User: What is the target, and where does the binder sit?

Reply: It is a DUF4154 domain-containing protein from Chromatiaceae, possibly just one domain of it. The site combines a mostly helical surface with a neighbouring strand and loops.

User: Here are the target and the starting minibinder, which has 86 residues.

Target: MFDAPTRGRIGRALWLALCLTCVALPGTAGESADLTRGLKVAYLYNFTRFVEWPRQAAEVPFVIAVIGDDPLAAALRQLEREGRRVGAAPIRIVQADAVAQIGDARILFVGTAAAARLPAILEAVADRPVLLVGDSPGFVGHGVAINFFLKPDILGEGERLRFAIDPRALQGRGLKVSSRLYDVAELVR

Starting binder: QKAFAKALLSEFEKKISKKSKKTGKGLNAMEMLKKFQDYMNYLLKKKKKKNGGDGKISFDVYFEVISAFIDEFDKMFKEEEKRKKQ

Predicted structure:
Amino acid sequence: MFDAPTRGRIGRALWLALCLTCVALPGTAGESADLTRGLKVAYLYNFTRFVEWPRQAAEVPFVIAVIGDDPLAAALRQLEREGRRVGAAPIRIVQADAVAQIGDARILFVGTAAAARLPAILEAVADRPVLLVGDSPGFVGHGVAINFFLKPDILGEGERLRFAIDPRALQGRGLKVSSRLYDVAELVR
Amino acid sequence: QKAFAKALLSEFEKKISKKSKKTGKGLNAMEMLKKFQDYMNYLLKKKKKKNGGDGKISFDVYFEVISAFIDEFDKMFKEEEKRKKQ
């Protein structure tokens, strides 16, 4: 952005965050869940900046599919409404009941409601260039490439959203992952 | 409220800048999002403890803030890509 605002990137984001704080009082557990869901949207978007998929035609949408987490799917649709893109590709959100409905998804999020179906989902998307993401305990080491989890803040009383990366789950999918993403993640051995 | 918000913004920018200089590497967008999450959780706890209240924020309001961070990500990413191509 070559005609960017005067304060720079971090300052603008911090100002908006402070406005949010001023608009709303510190919240309940429900507000923490809403913040966590919004952060998952931001992380999923950011993964597109640190993971490289095999090239596709510029006008083919970048599909993020969700199975088993209707609230997250609804939250992700804000990316569509805002016209967010991955490169030249417009982002599209697919809320699927089954893996057969995900089309050419580049990211597949498997929610807790679909956790029991993970083995069948893994088989259905074997060797496809799909970044598998979840947030269920026990997904780590079971084929999901990135798995969100909440870690209690030892110094505070809040929860912090973290994620683990499993390099083995990326093998054979043709995905390249930036070392910068590994710097933030918890690495699965 | 405006003066309070400006003070908090300035303090957070200082904390981010100080950590960047200490490590000798700049913060990438993922690290910035993680630190923003920590700071927001800290602020929510301080406000809750001080006021004893439980005001709620709709997801749409939280997402507007998250969308602004995504805009900052896009700017940082584009600037970083330009630097790599030089």

How are changes judged?

Reply: All structures and outcomes here are computed predictions, not laboratory measurements. Each mutant is compared with the best design so far, initially the starting binder, which meets the target mainly through its second and third helices.

User: If F12L/Q37E/F73M were adopted, would it be worth keeping?

Reply: No, predicted binding declines. The binder's Gln37 lies against the target's Leu39, Arg160 and Leu161 and hydrogen-bonds to the Leu161 backbone. Binder Phe73 rests on target Asn46, while Phe12, in the first helix, has no lasting target contact. The mutant cannot be placed reliably, so its contacts are unknown and no single change can be blamed.

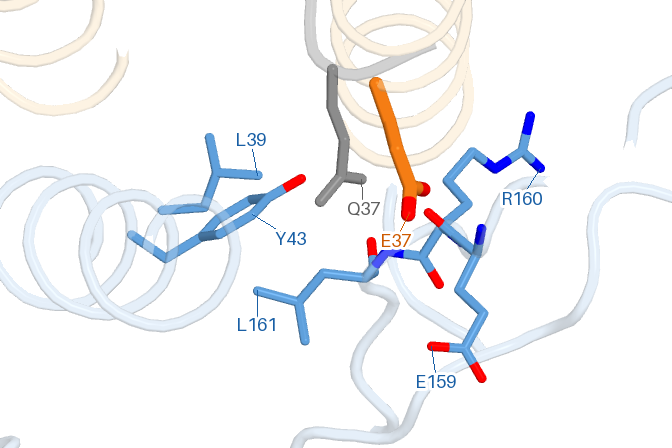
Q37E, overlaid on the earlier design's pose, with the old side chain gray, the new one orange, and target residues including Leu39, Arg160 and Leu161 blue. In every panel, a dashed line is a polar contact in that particular model; the text goes by what most predictions agree on, which may be fewer bonds.

User: What's the likely effect of A68G/F69Y/F73R?

Reply: Likely a loss in binding, with an uncertain pose. Of these third-helix residues, only Phe73 consistently touches the target, at Asn46. Arginine puts a charge there, glycine tends to loosen helices, and tyrosine adds a polar hydroxyl. Any of these might contribute.

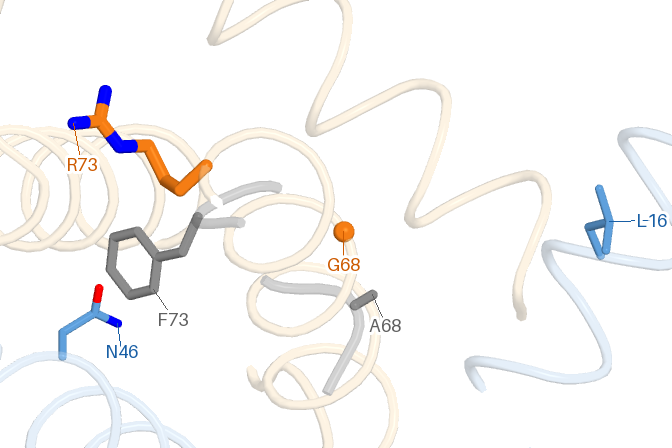
A68G and F73R, with target Leu16 and Asn46.

User: Any binding penalty from L44M?

Reply: None predicted, and no bonus either. Binder Leu44, in the second helix, only grazes target Leu35, so a similarly sized nonpolar residue plausibly matters little. The mutant's placement is uncertain, and the starting binder stays.

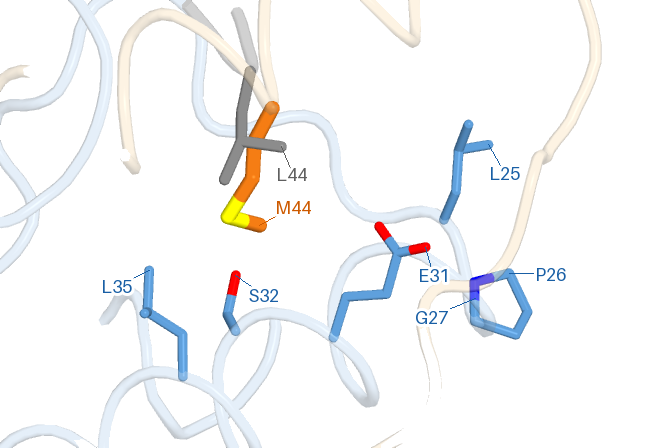
L44M, with target residues including Glu31 and Leu35.

User: Predict the direction in which L33A shifts affinity.

Reply: Downward; affinity likely drops. Binder Leu33, on the second helix, nestles against the target's Ala42 and Tyr43. No dependable pose emerges with alanine, but this change stands alone, and a methyl group probably leaves unfilled the nonpolar space that leucine occupies.

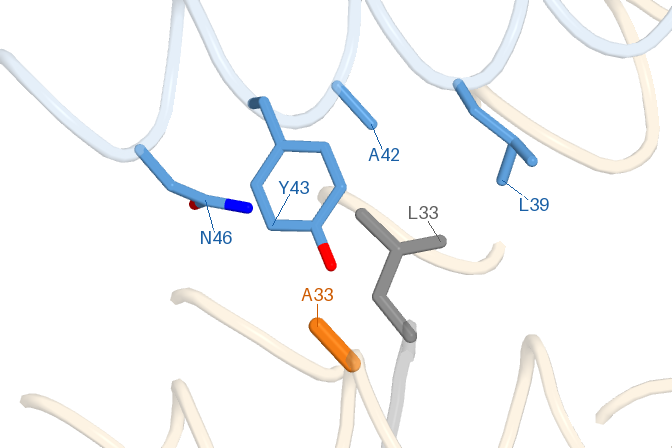
L33A, with target Leu39, Ala42, Tyr43 and Asn46.

User: Does F59W/S67K/D74S make the association less stable?

Reply: Yes, it is predicted to be less stable, and the pose is unresolved. On the binder's third helix, Phe59 contacts target Asp34, Arg37, Gly38 and Ala75. Binder Ser67 hydrogen-bonds to target Glu82 and, through its backbone, Arg84. Binder Asp74 hydrogen-bonds to target Tyr45 and forms salt bridges with Arg49 and Arg84. Removing that acid while adding lysine near the arginines could be costly, though the tryptophan's share is unknown.

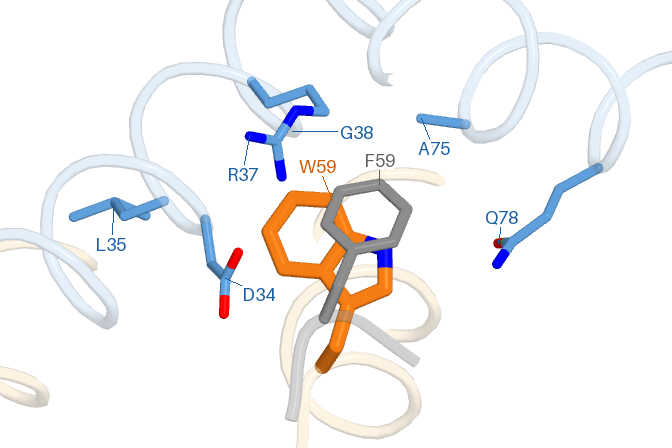
F59W, with target residues including Asp34, Arg37, Gly38 and Ala75.

User: Is N28W/A68I a neutral change?

Reply: No, it's predicted to be detrimental. Binder Asn28, in the loop before the second helix, leans on target Arg180, while Ala68 makes no regular contact. Both replacements add bulk, but without a trustworthy pose, crowding is only a guess.

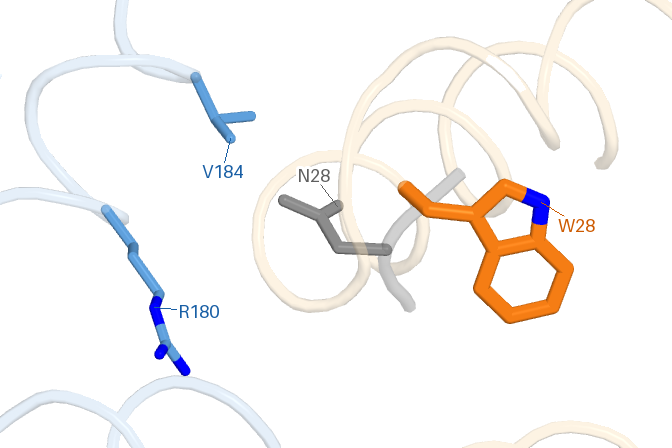
N28W, with target Arg180 and Val184.

User: Would Q1E/K47N/E72D be worth adopting?

Reply: No, modelled binding weakens. None of these binder residues keeps contact with the target, and the mutant has no clear placement, so contacts don't explain the result. Asparagine and aspartate do favor helices less than the lysine and glutamate they replace.

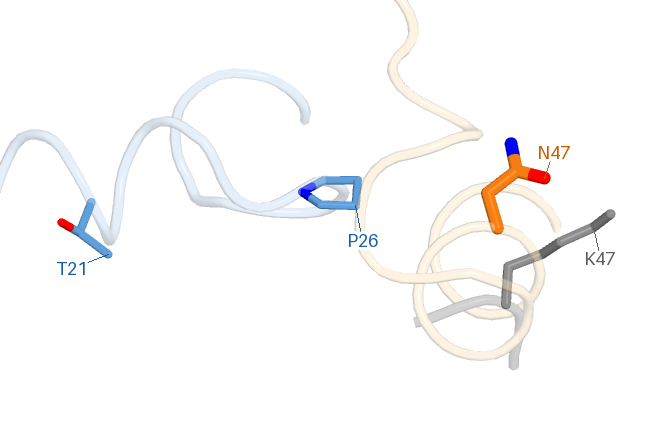
K47N, with target Thr21 and Pro26.

User: What would L33I/Y62V/E80M likely do?

Reply: Likely reduce binding, with the pose left in doubt. Binder Leu33 meets target Ala42 and Tyr43, binder Tyr62 covers target Glu31, Asp34 and Leu35, and binder Glu80 pairs with target Arg180. Methionine cannot form that salt bridge, and isoleucine's different branching may fit less well at position 33. The effects cannot be separated.

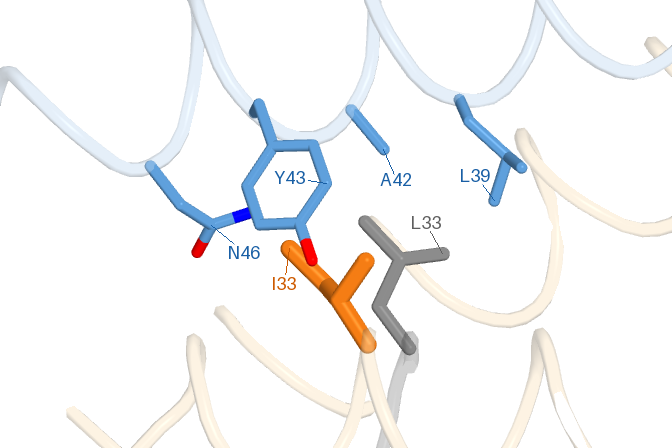
L33I, with target Leu39, Ala42, Tyr43 and Asn46.

User: Is there a binding penalty from Q37E/N41L?

Reply: None is expected, nor any bonus. Binder Glu37 retains the glutamine's contacts and adds a salt bridge to target Arg162. Binder Leu41 gives up the asparagine's hydrogen bond to the target's Glu159 backbone and touches Leu35 and Arg160 instead. The pose shifts, and binder Met30 loses contact with target Phe163. Gains and losses may cancel, and the starting binder remains the best design so far.

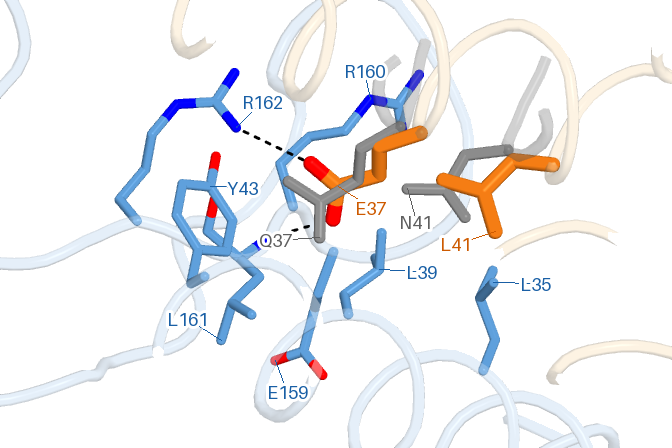
Q37E and N41L, with target residues including Leu35, Glu159, Arg160 and Arg162.

User: Which way does K47R/F59V/D71W shift affinity?

Reply: Downward, by prediction, and no reliable pose is found. Binder Lys47 has no stable target contact, and valine shrinks the side chain beside target Asp34. Tryptophan cannot replace binder Asp71's salt bridge with target Arg84, a plausible cost that is not tested alone.

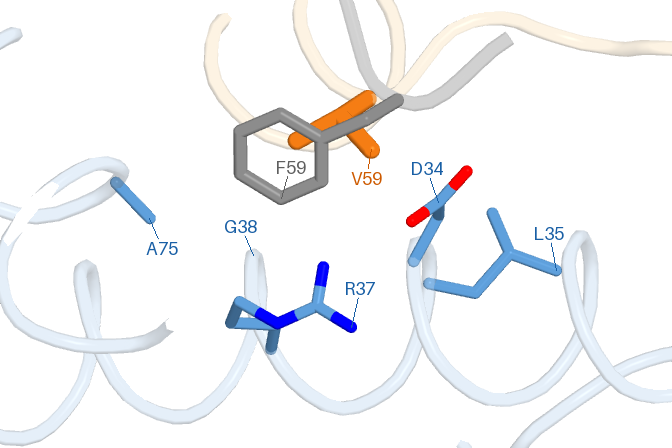
F59V, with target residues including Asp34, Arg37, Gly38 and Ala75.

User: Does K34L/F73M destabilize the association?

Reply: No, it is predicted to become more stable, making this the best design so far. Binder Lys34 holds a positive charge close to target Arg160 and Arg162. Leucine removes it and settles against target Val184, while binder Met73 keeps the phenylalanine's contact with target Asn46. As the pose shifts, binder Gln37 gains a hydrogen bond to target Tyr43, while binder Phe59 and Phe63 leave target Gly38 and Val41, respectively.

Relieving the repulsion is a reasonable explanation, especially since F73M also appears in an earlier, weaker mutant. Still, neither change is isolated, and both carry forward.

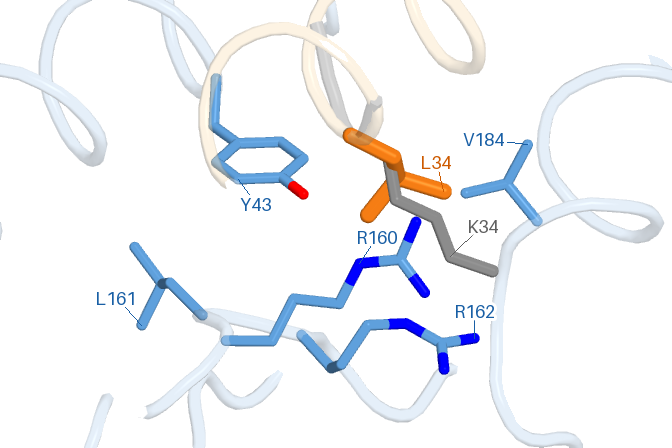
K34L, with target residues including Arg160, Arg162 and Val184.

User: Is N28P/D38W neutral for binding?

Reply: No, it's computed to be harmful, and the placement is unclear. Binder Asn28 now touches target Phe50 as well as Arg180, and proline would constrain its loop. Binder Asp38, although near the like-charged target Asp153, forms a salt bridge with Arg160 that tryptophan cannot make. Either change could be responsible.

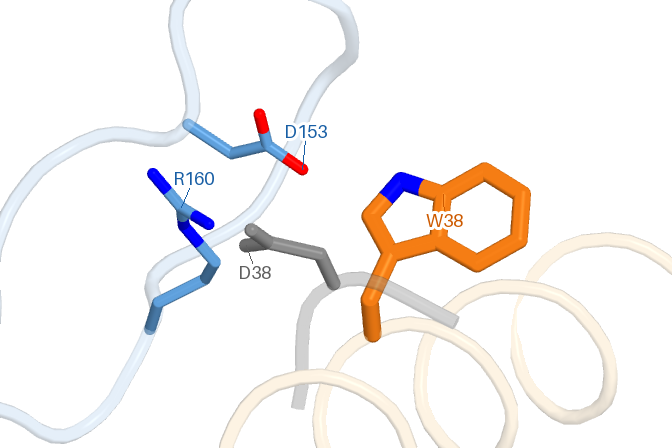
D38W, with target Asp153 and Arg160.

User: If N41E/K56I were adopted, would it be worth keeping?

Reply: No, predicted binding falls sharply, with no convincing pose. Binder Asn41 hydrogen-bonds to the target's Glu159 backbone, and binder Lys56, in a loop, lies against target Glu31. Losing that bond may not be the whole story, since leucine at 41 is tolerated alongside Q37E. Adding an acid and removing a base, each near a target glutamate, may be the larger problem.

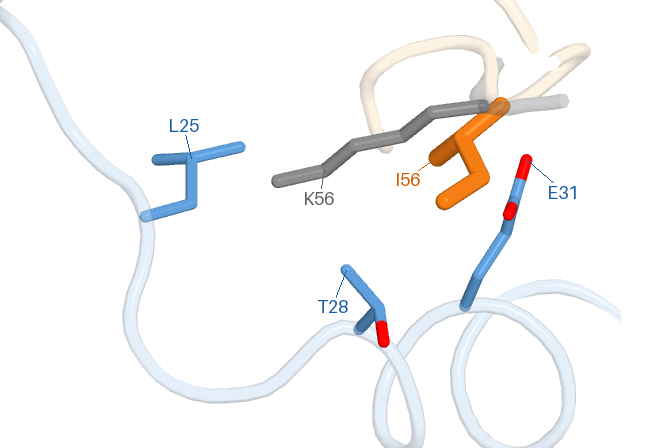
K56I, overlaid on the earlier design's pose, with target Leu25, Thr28 and Glu31.

User: What's the likely effect of F36I/F77Y?

Reply: Likely a large loss in binding. Binder Phe36 presses against target Leu39, and binder Phe77 against target Arg49. Isoleucine removes one ring and tyrosine adds a hydroxyl to the other, which might disturb the interface or the binder's own core. With the pose undetermined, contacts don't explain so large a drop.

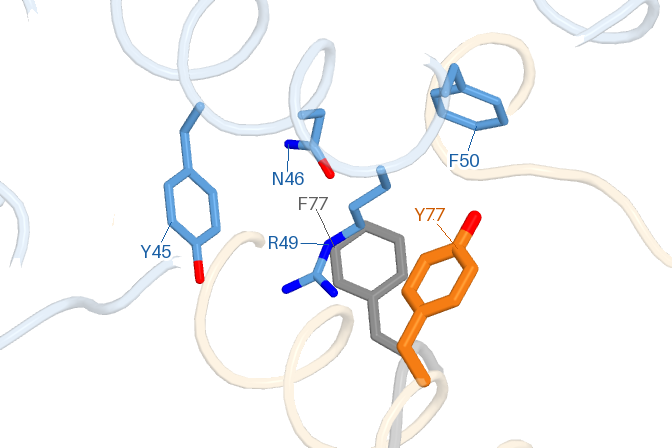
F77Y, with target Tyr45, Asn46, Arg49 and Phe50.

User: Any binding penalty from F63S?

Reply: None; it's a predicted bonus, and this becomes the best design so far. Binder Phe63, on the third helix, rests only on the polar target Gln78 by now, and serine hydrogen-bonds to that residue instead. Binder Ile66 also gains contact with target Leu39, and binder Ser67 adds a hydrogen bond to target Arg84. This lone change earns the credit, probably because a small polar side chain suits Gln78 and lets the helix seat better.

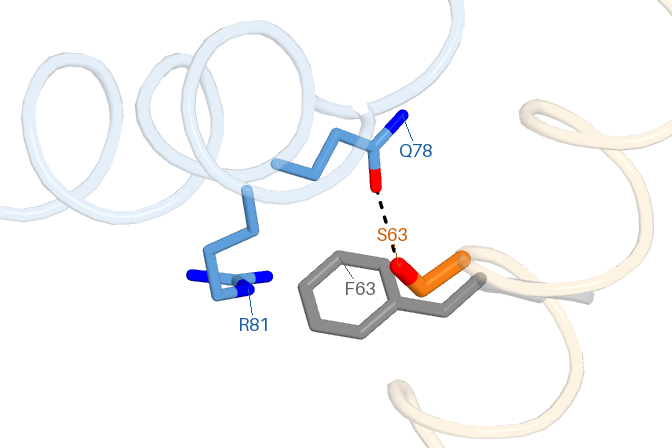
F63S, with target Gln78 and Arg81.

User: Predict the direction in which I57M/F59K/Y62I shifts affinity.

Reply: Upward; affinity likely rises, and all three changes are kept. In the binder's loop, Met57 preserves the backbone hydrogen bond to target Glu31 and now also lies against it. Binder Lys59 loses the phenylalanine's contact with target Ala75 but stays on Asp34, whose negative charge may suit it, though no salt bridge is seen. Binder Ile62 touches target Asp34 and Leu35, as tyrosine does, and binder Ser63 gains a backbone hydrogen bond to target Gln78. No change can be credited alone, but rings at 59 and 62 appear dispensable, despite the earlier weaker mutants altered there.

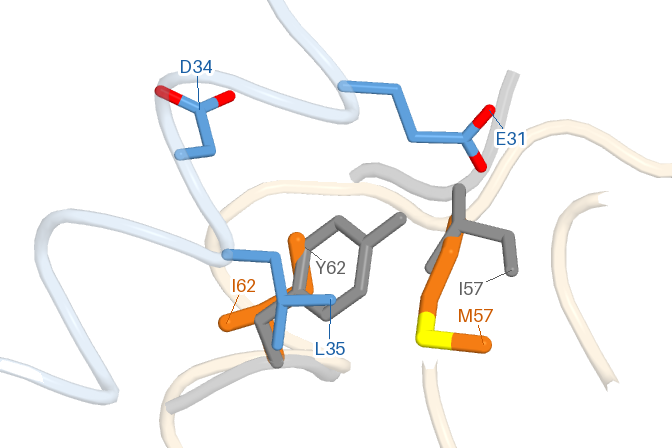
Y62I and I57M, with target Glu31, Asp34 and Leu35.

User: Which design is best overall?

Reply: The one carrying K34L/I57M/F59K/Y62I/F63S/F73M. It is predicted to bind far better than the starting binder, and its interface is modelled with confidence.

Final binder: QKAFAKALLSEFEKKISKKSKKTGKGLNAMEMLLKFQDYMNYLLKKKKKKNGGDGKMSKDVISEVISAFIDEMDKMFKEEEKRKKQ

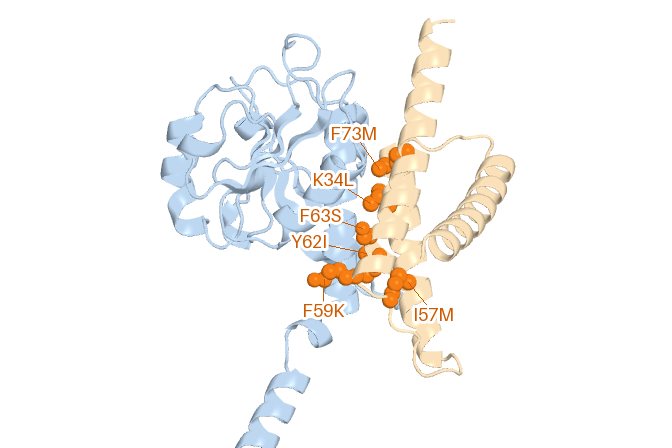
The whole final complex, with the target pale blue, the binder pale orange, and side chains that differ from the start as orange spheres.

User: What does this target want from a binder?

Reply: The predictions favor nonpolar packing flanked by well-matched polar groups. On the binder's second helix, Met30 fills a patch including target Tyr43, Phe47, Phe50 and Leu181, though it is never varied. Leu33 covers target Ala42 and Tyr43, Leu34 meets Val184, and Phe36 meets Leu39. Binder Gln37, Asp38 and Asn41 supply hydrogen bonds and a salt bridge along the target's strand from Glu159 to Leu161.

On the third helix, they favor a small polar residue at 63 facing target Gln78, a hydrogen-bonding serine at 67, and acids at 71 and 74 by target Arg84 and Arg49. Binder Ile62, Ile66, Ile70, Met73 and Phe77 provide the packing, with Met57 and Lys59 beside target Glu31 and Asp34.

The clearest things to avoid are alanine at binder position 33 and, in the shifted pose, phenylalanine at 63. Combined changes also suggest avoiding positive charge near target Arg160 and Arg162, loss of the binder's acids at 38, 71 and 74, and the pairs N41E/K56I and F36I/F77Y.